An arginine on one strand of the target, N-(5'-phosphoribosyl)anthranilate isomerase from Rhodobacterales, sits at the heart of this binding site. The starting design, an 82-residue minibinder, surrounds it with hydrogen bonds and a salt bridge, pairing a short strand with the target's while a helix lies across nearby hydrophobic residues. All structures and binding effects here are computed from models, and none is measured.

Target sequence, possibly one domain of the enzyme: MPLPLPAPDANLKSLPVGPFGPAPTNPGWAAALFDSRAARKGGILRRAVRDVDREIGRAAFLDEVRKRGFHCLECAGQFIIICNAGQIRIVC

Starting binder: SDEEILSREIDEVLKRVAPTLRRVARENKGLSTKKKLEKLLAIAINAIMDKLMGPGPNTDMPIPPKFLAKIIEFNAKIIKEQ

Predicted complex (target, then binder):
């Protein structure tokens, strides 16, 4: 009789949050996201904040955005990422 | 052409949301110009993406750089009007 594995999902929050915990859940997720055709062409991506938090975490995600020089906006539970490394300025 | 259609669609959305953008700019006069622009851009881009790609999350919108510039310029003008 096979033993069921514990369900690590929702209850991981109550466990120690060491380097094994939530940090490396999907380390390549942001890299794959920004390797897409739209991102490579300087387009705009929209992703749910809660999905980003689940897949990589907000802080790590924003670091990945910052490393690429992209711009990230937040509105109504969505991240909007402008995949253009140029600066956005008001010149008037 | 496809670019002319995209340009008209963007213009139509910006025109439709302009009253909202003006209201938000007025309500947030105390914010820095950068923070106001971020708020307005989020609203405008969200509306454009809803129109062109559908209202869900997980959306990729390819857009030529000139149209991004158009969206930014529109919102910057609204901020300057205040």
């Amino acid at each position: 009789m096979p033993l069921p594995l514990p369900a690590p999902d929702a209850n991981l929050k109550s466990l120690p949050v060491g380097p094994f915990g939530p940090a490396p859940t999907n380390p390549g997720w942001a890299a794959a996201l920004f390797d897409s055709r739209a991102a490579r062409k300087g387009g705009i991506l929209r992703r749910a904040v809660r999905d980003v938090d689940r897949e990589i975490g907000r802080a790590a995600f924003l670091d990945e955005v910052r490393k690429r020089g992209f711009h990230c906006l937040e509105c109504a539970g969505q991240f909007i990422i402008i995949c253009n490394a140029g600066q956005i300025r008001i010149v008037c | 052409s496809d670019e002319e259609i995209l340009s008209r669609e963007i213009d139509e959305v910006l025109k439709r949301v302009a009253p909202t953008l003006r209201r938000v700019a007025r309500e947030n006069k105390g914010l820095s110009t950068k923070k106001k622009l971020e708020k307005l851009l989020a609203i405008a881009i969200n509306a454009i993406m809803d129109k062109l790609m559908g209202p869900g999350p997980n959306t990729d919108m390819p857009i030529p750089p000139k149209f991004l510039a158009k969206i930014i310029e529109f919102n910057a003008k609204i901020i300057k009007e205040q």

Each mutant is made from and compared with the working design, the best so far. Residues belong to the binder unless marked as the target's.

## Mutant 1

Asn46 hydrogen-bonds to that arginine, target Arg46, and touches target Ile80, while Met49 rests on target Ile44 and Arg46. How would binding shift if the binder took on asparagine 46 to serine and methionine 49 to isoleucine?

It would probably not shift, and the working design stays. Ser46 loses the hydrogen bonds, and Ile49 keeps only target Arg46. The arginine's other partners may make these losses tolerable.

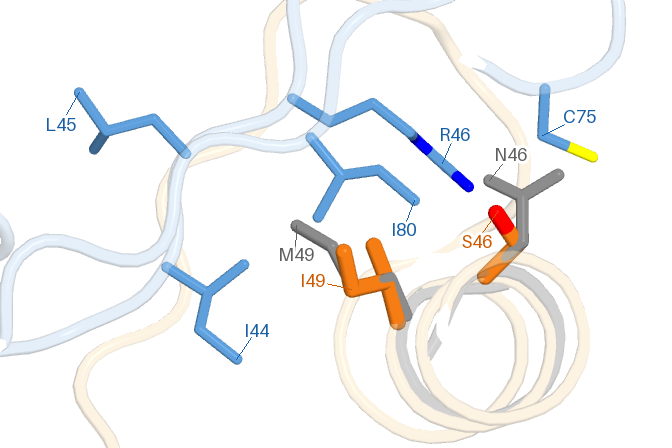
Asparagine 46 to serine and methionine 49 to isoleucine near target Ile44, Arg46 and Ile80, with old side chains gray, new ones orange and target residues blue. These views use one predicted model apiece and draw its polar contacts as dashes; the text follows the consensus of the predictions, so the two can differ.

## Mutant 2

Leu37 lies against target Ile90, and Pro57 against target Ala48. Assume leucine 37 to phenylalanine and proline 57 to glycine were introduced. Is binding predicted to drop?

No, it is predicted to stay level, and neither is kept. Phe37 still covers target Ile90. Gly57 gains a backbone hydrogen bond to target Arg46 as Asn58 loses one, perhaps an even trade.

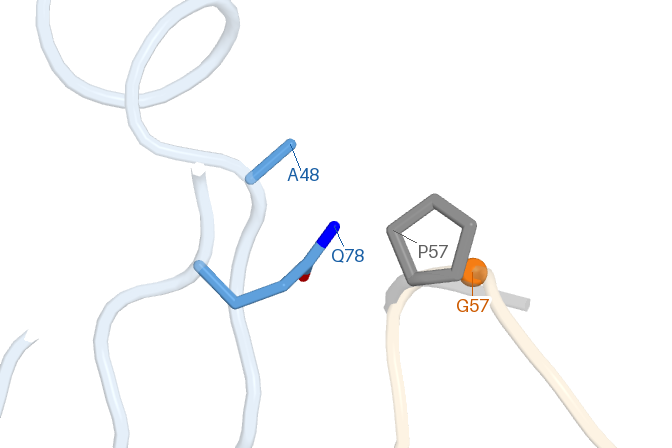
Proline 57 to glycine, with target Ala48 and Gln78.

## Mutant 3

Glu73 and Lys80, in the third helix, have no steady target contact. Are glutamate 73 to arginine and lysine 80 to arginine expected to enhance or reduce affinity?

They are expected to enhance it, and this becomes the working design. Arg80 reaches target Cys92, while Arg73 finds no steady partner. The added contact may help, but neither substitution is tested alone.

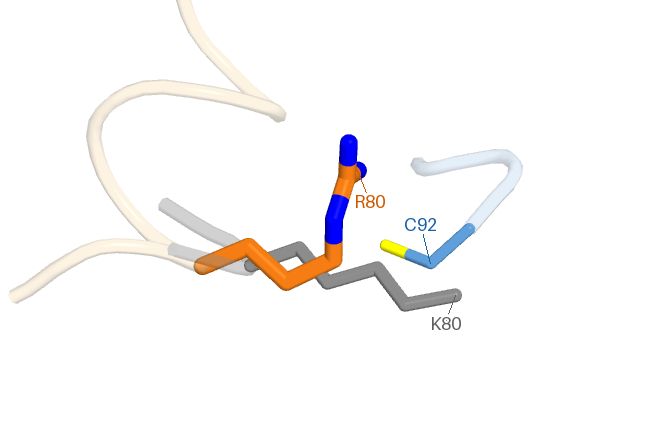
Lysine 80 to arginine, with target Cys92.

## Mutant 4

Leu41 grazes target Leu73. Asn58 pairs with the backbone of target Arg46 and touches target Arg47. What happens to affinity with leucine 41 to phenylalanine and asparagine 58 to aspartate?

Predicted affinity falls sharply, so both are discarded. Asp58 forms a salt bridge with target Arg47 but sits near the like charge of target Asp51. Phe41 reaches target Leu73 and Ile82, while Ile45 and Leu68 lose the latter. Repulsion and disturbed packing could both contribute.

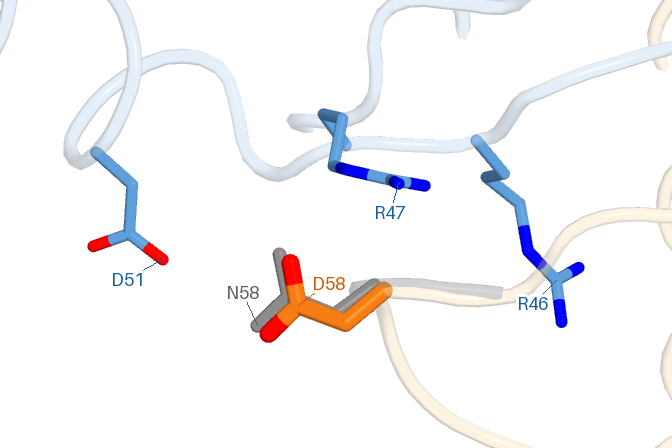
Asparagine 58 to aspartate, with target Arg46, Arg47 and Asp51.

## Mutant 5

Ala42 touches target Leu73, and Met61 meets target Ile44 through both backbone and side chain. How would binding respond to alanine 42 to isoleucine and methionine 61 to glycine?

It would likely weaken, and the working design stands. Ile42 adds target Cys75, but Ile45 and Asn46 lose hydrophobic contacts, suggesting that extra bulk displaces the helix. Gly61 keeps only the backbone bond and may loosen the strand.

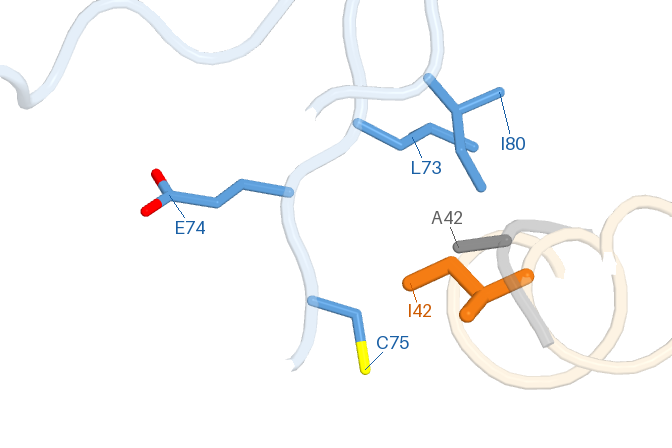
Alanine 42 to isoleucine, with target Leu73, Cys75 and Ile80.

## Mutant 6

Glu38 leans on target Leu73, which Leu41 just brushes. Assume glutamate 38 to serine and leucine 41 to methionine. Is binding predicted to drop?

Yes, it is predicted to drop steeply, and the pair is rejected. Neither new residue holds a steady contact, and Leu37 leaves target Ile90. This end of the helix seems to lose its hydrophobic footing.

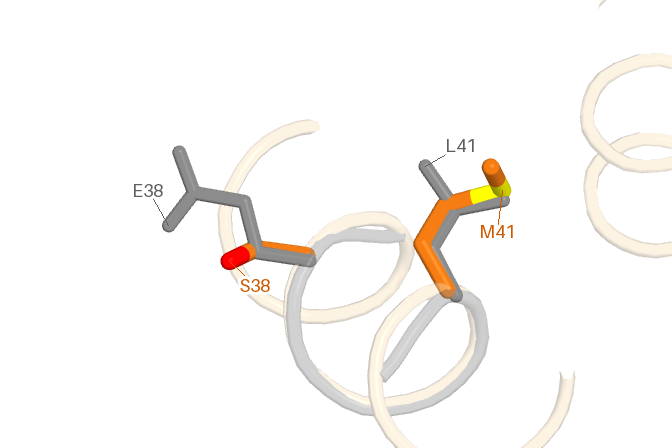
Glutamate 38 to serine and leucine 41 to methionine, with the old binder laid onto the new pose and no target residue close enough to draw.

## Mutant 7

Lys34 skims target Ile90, and the backbone of Gly54 hydrogen-bonds to target Arg46. Should lysine 34 to glutamate and glycine 54 to threonine enhance or reduce affinity?

They are expected to reduce it and are not kept. Both positions lose touch with the target. Glycine adopts backbone angles that other residues resist, which may be what lets this loop reach the arginine.

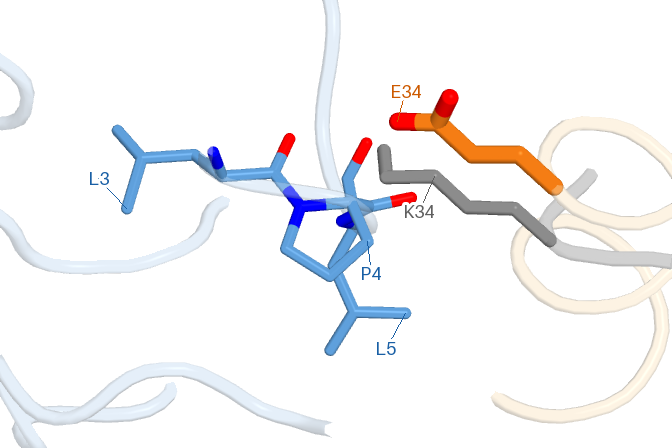
Lysine 34 to glutamate, with target Leu3, Pro4 and Leu5.

## Mutant 8

The backbone of Gly56 also bonds to target Arg46, while Met61 pairs with and rests on target Ile44. What happens to affinity when glycine 56 to aspartate and methionine 61 to leucine are introduced?

Affinity falls in the model, so both are dropped. The backbone bonds survive, but Leu61 no longer packs against target Ile44. Gly61 lost that contact too, hinting that methionine's reach matters, though Asp56 may share the cost.

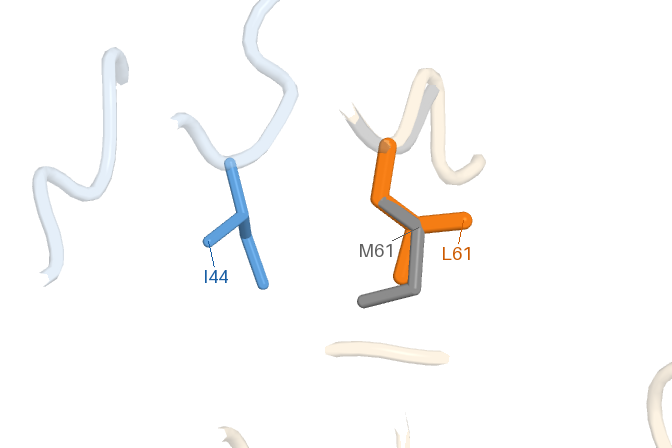
Methionine 61 to leucine, with target Ile44.

## Mutant 9

Gly54 bonds to target Arg46, and Asp60 touches target Leu45 and forms a salt bridge with target Arg47. How would binding shift with glycine 54 to glutamate and aspartate 60 to glutamate?

It would probably weaken greatly, and the working design remains. Glu60 preserves the salt bridge, whereas Glu54 loses the backbone bond and hardly meets the arginine despite its opposite charge. Loop shape seems to matter more here than charge.

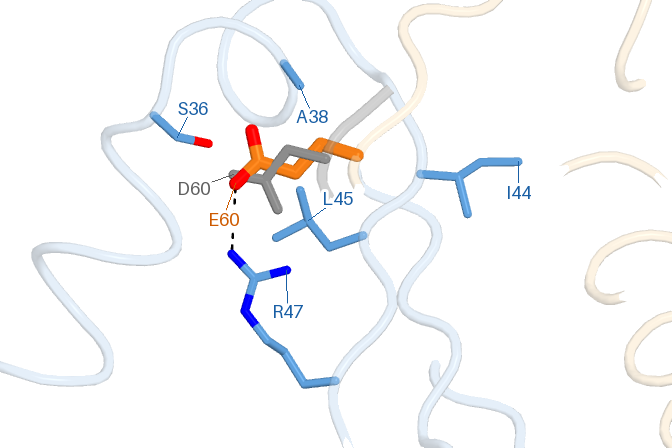
Aspartate 60 to glutamate, with target Ala38, Leu45 and Arg47.

## Mutant 10

Gly54 and Asp60 still hold target Arg46 and Arg47, respectively. Assume glycine 54 to glutamine and aspartate 60 to methionine. Is binding predicted to drop?

Yes, a large drop is predicted, and neither is retained. Met60 lies against target Ala38 and Leu45 but cannot form the salt bridge. Gln54 and Asn58 both lose backbone bonds to target Arg46, so the grip on both arginines probably suffers.

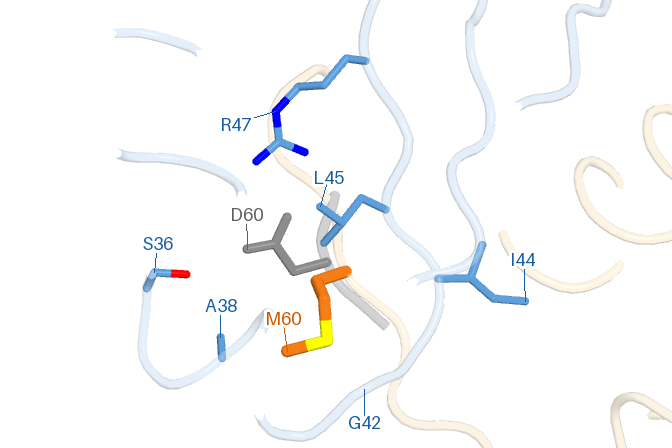
Aspartate 60 to methionine, with target Ala38, Leu45 and Arg47.

## Mutant 11

Ala42 sits against target Leu73, and Ile63 against target Ile44. Are alanine 42 to tyrosine and isoleucine 63 to tyrosine expected to enhance or reduce affinity?

A reduction is expected, so the working design stays. Tyr42 hydrogen-bonds to target Gln78 and the backbone of target Cys75, and takes over target Ile80 from Asn46. Yet Tyr42 leaves target Leu73 and Tyr63 leaves target Ile44. The new polar bonds apparently do not repay the lost packing.

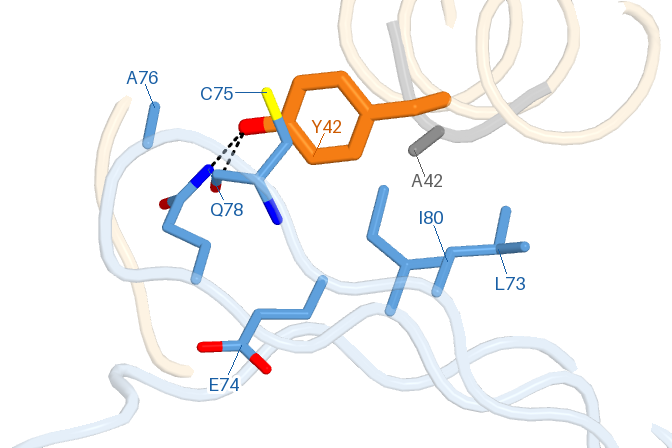
Alanine 42 to tyrosine, with target Leu73, Cys75, Gln78 and Ile80.

## Mutant 12

Lys34 lightly touches target Ile90, and Gly56 offers its backbone to target Arg46. What do lysine 34 to methionine and glycine 56 to tyrosine do to affinity?

Predicted affinity holds steady, and neither is adopted. Met34 grazes target Ile88, and Pro57 leaves target Ala48. Tyr56 keeps the backbone bond, as Asp56 did, so this bond seems not to require glycine.

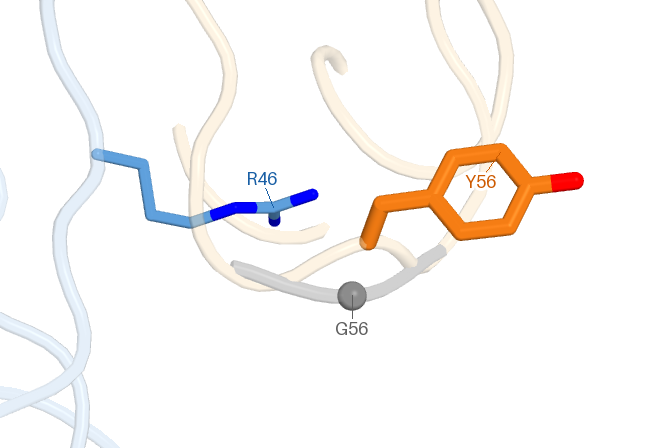
Glycine 56 to tyrosine, with target Arg46.

## Mutant 13

Pro55 brushes target Arg46. Thr59 bonds to that arginine through backbone and side chain, and has a backbone bond with target Arg47. How would binding shift with proline 55 to leucine and threonine 59 to isoleucine?

It would probably stay much the same, as does the working design. Leu55 remains peripheral, while Ile59 keeps the backbone bonds and trades the side-chain bond for packing. Both threonine and isoleucine suit strands, which may explain the tolerance.

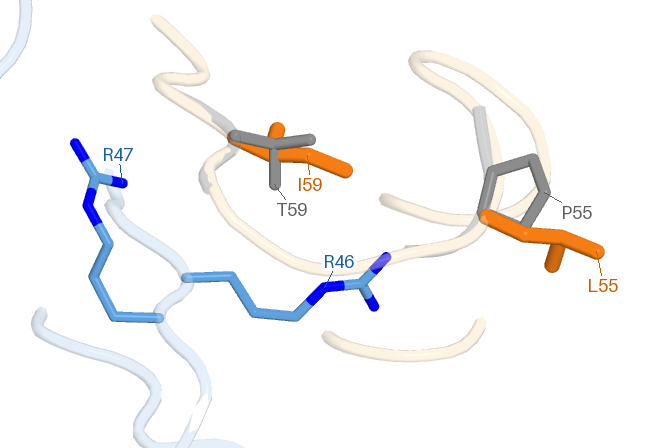
Threonine 59 to isoleucine and proline 55 to leucine, with target Arg46 and Arg47.

## Mutant 14

Leu37 rests on target Ile90, and Pro62 only skims target Ala38 and Gly43. Assume leucine 37 to phenylalanine and proline 62 to glutamate. Is binding predicted to drop?

No, it is predicted to rise, and both join the working design. Glu62 lies against target Arg37 and Ala38, forming a salt bridge with the arginine. Phe37 keeps target Ile90, and Leu41 settles onto target Leu73. Phe37 brought no gain alongside Gly57, so the salt bridge is the likelier cause, though it is not isolated.

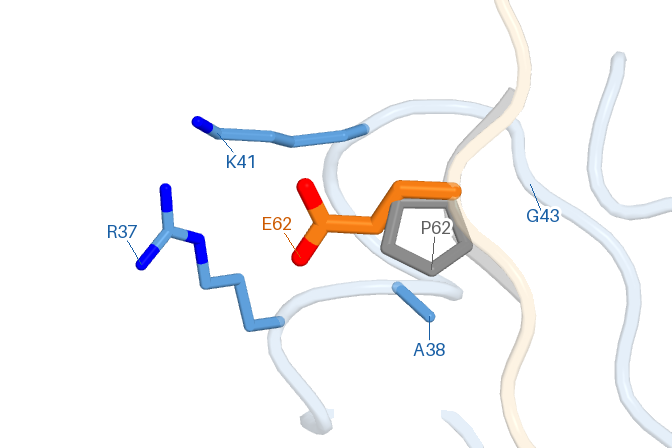
Proline 62 to glutamate, with target Arg37, Ala38 and Lys41.

## Mutant 15

Ala42 contacts target Leu73, and Pro57 contacts target Ala48. Should alanine 42 to glutamate and proline 57 to valine enhance or reduce affinity?

They are expected to reduce it greatly and are discarded. The model cannot place this binder reliably, so its contacts are unknown. A larger, charged side chain may fit poorly against the hydrophobic patch, although Val57 could also contribute.

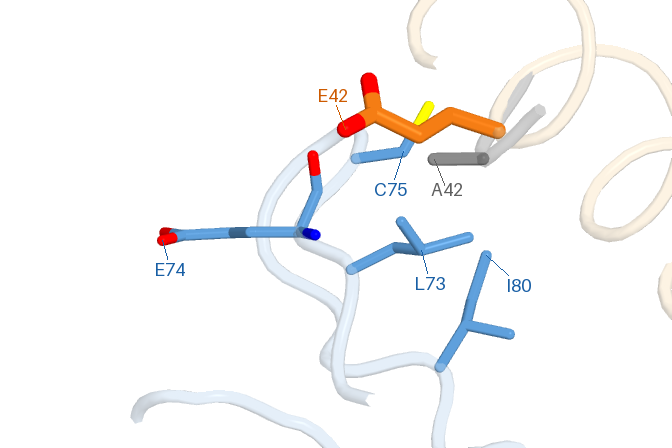
Alanine 42 to glutamate, with target Leu73, Glu74, Cys75 and Ile80.

## Mutant 16

Asp60 touches target Ala38 and Leu45 and pairs with the charge of target Arg47, while Ala76 grazes target Ile90. What happens to affinity with aspartate 60 to leucine and alanine 76 to isoleucine?

Modelled affinity falls, and the working design stands. Leu60 adds target Gly43 but gives up the salt bridge, Glu62 packs less closely, and Ile76 has no steady contact. Lost charge may matter, but Glu60 kept its charge in a mutant that also fared badly.

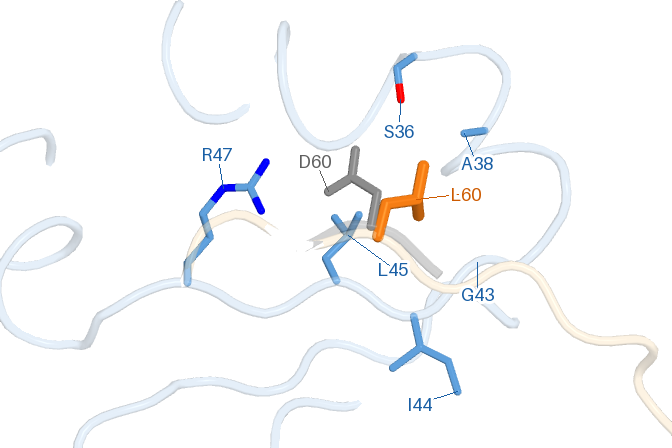
Aspartate 60 to leucine, with target Ala38, Gly43, Leu45 and Arg47.

## Mutant 17

Leu41 now rests on target Leu73, and Gly54 bonds to target Arg46. How would binding shift with leucine 41 to threonine and glycine 54 to serine?

It would likely weaken a great deal, so neither is kept. Both contacts vanish and the binder shifts position. Threonine is probably too short and polar to replace leucine, and even serine appears to upset the glycine loop.

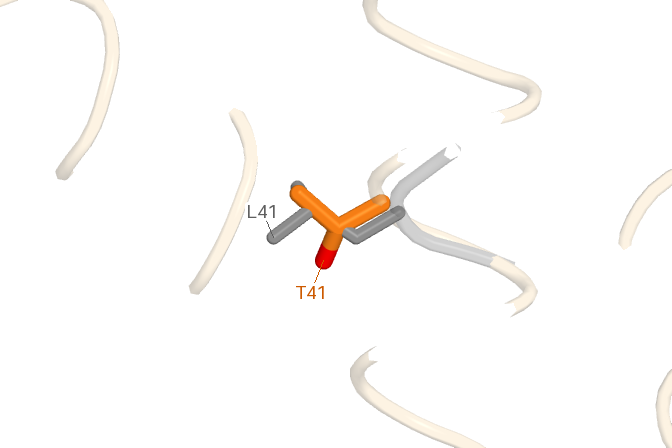
Leucine 41 to threonine, with the old binder laid onto the new pose and no target residue close enough to draw.

## Mutant 18

Met49 covers target Ile44 and Arg46, and Arg80 now only brushes target Cys92. Assume methionine 49 to glutamate and arginine 80 to leucine. Is binding predicted to drop?

Yes, it is predicted to drop heavily, and both are rejected. No dependable binding arrangement emerges. Since Ile49 was tolerated, this position may need a hydrophobic side chain, though Leu80 cannot be cleared.

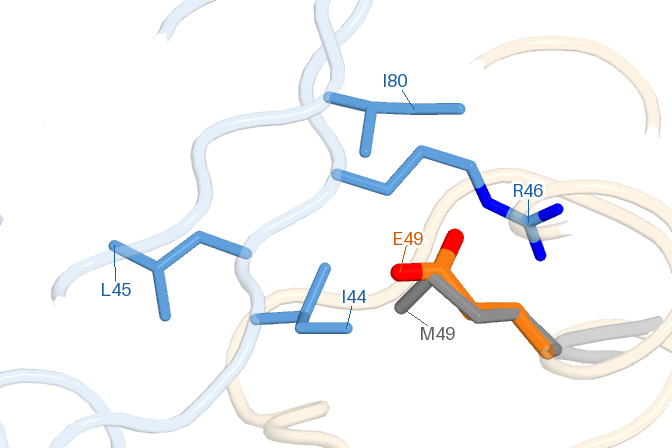
Methionine 49 to glutamate laid onto the earlier design's pose, with target Ile44, Arg46 and Ile80.

## What the target wants

The best design is mutant 14, which carries Phe37, Glu62, Arg73 and Arg80. It is predicted to bind far better than the start, and its interface is modelled with confidence.

Final binder: SDEEILSREIDEVLKRVAPTLRRVARENKGLSTKKKFEKLLAIAINAIMDKLMGPGPNTDMEIPPKFLAKIIRFNAKIIREQ

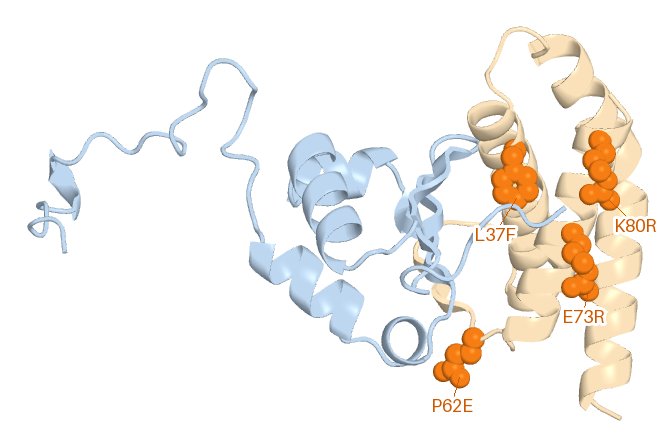
The final complex, with the target pale blue, the binder pale orange and side chains that differ from the start as orange spheres.

The predictions favor a binder that surrounds target Arg46, with a salt bridge from Asp50 and backbone bonds from Gly54, Gly56, Asn58 and Thr59, and that pairs Met61 with the backbone of target Ile44. Positions 55, 56 and 59 can accept other side chains, but every mutant replacing Gly54 or Met61 fares worse. Acidic side chains are favored where they meet target arginines, with Asp60 at target Arg47 and Glu62 at target Arg37.

Along the helix, the predictions favor close hydrophobic packing: phenylalanine or leucine at 37 against target Ile90, Glu38, Leu41 and a small Ala42 around target Leu73, Ile45 over target Ile44, Ile80 and Ile82, and a nonpolar residue at 49. Ile63 and Ile72 extend this packing to target Ile44 and Ile88, and the arginines at 73 and 80 are favored as a pair.

Because substitutions always came in pairs, warnings about single positions remain inferences. The predictions argue against replacing Leu41 or Gly54, adding bulk at 42, putting charge at 42 or 49, and placing an acid at 58 beside target Asp51.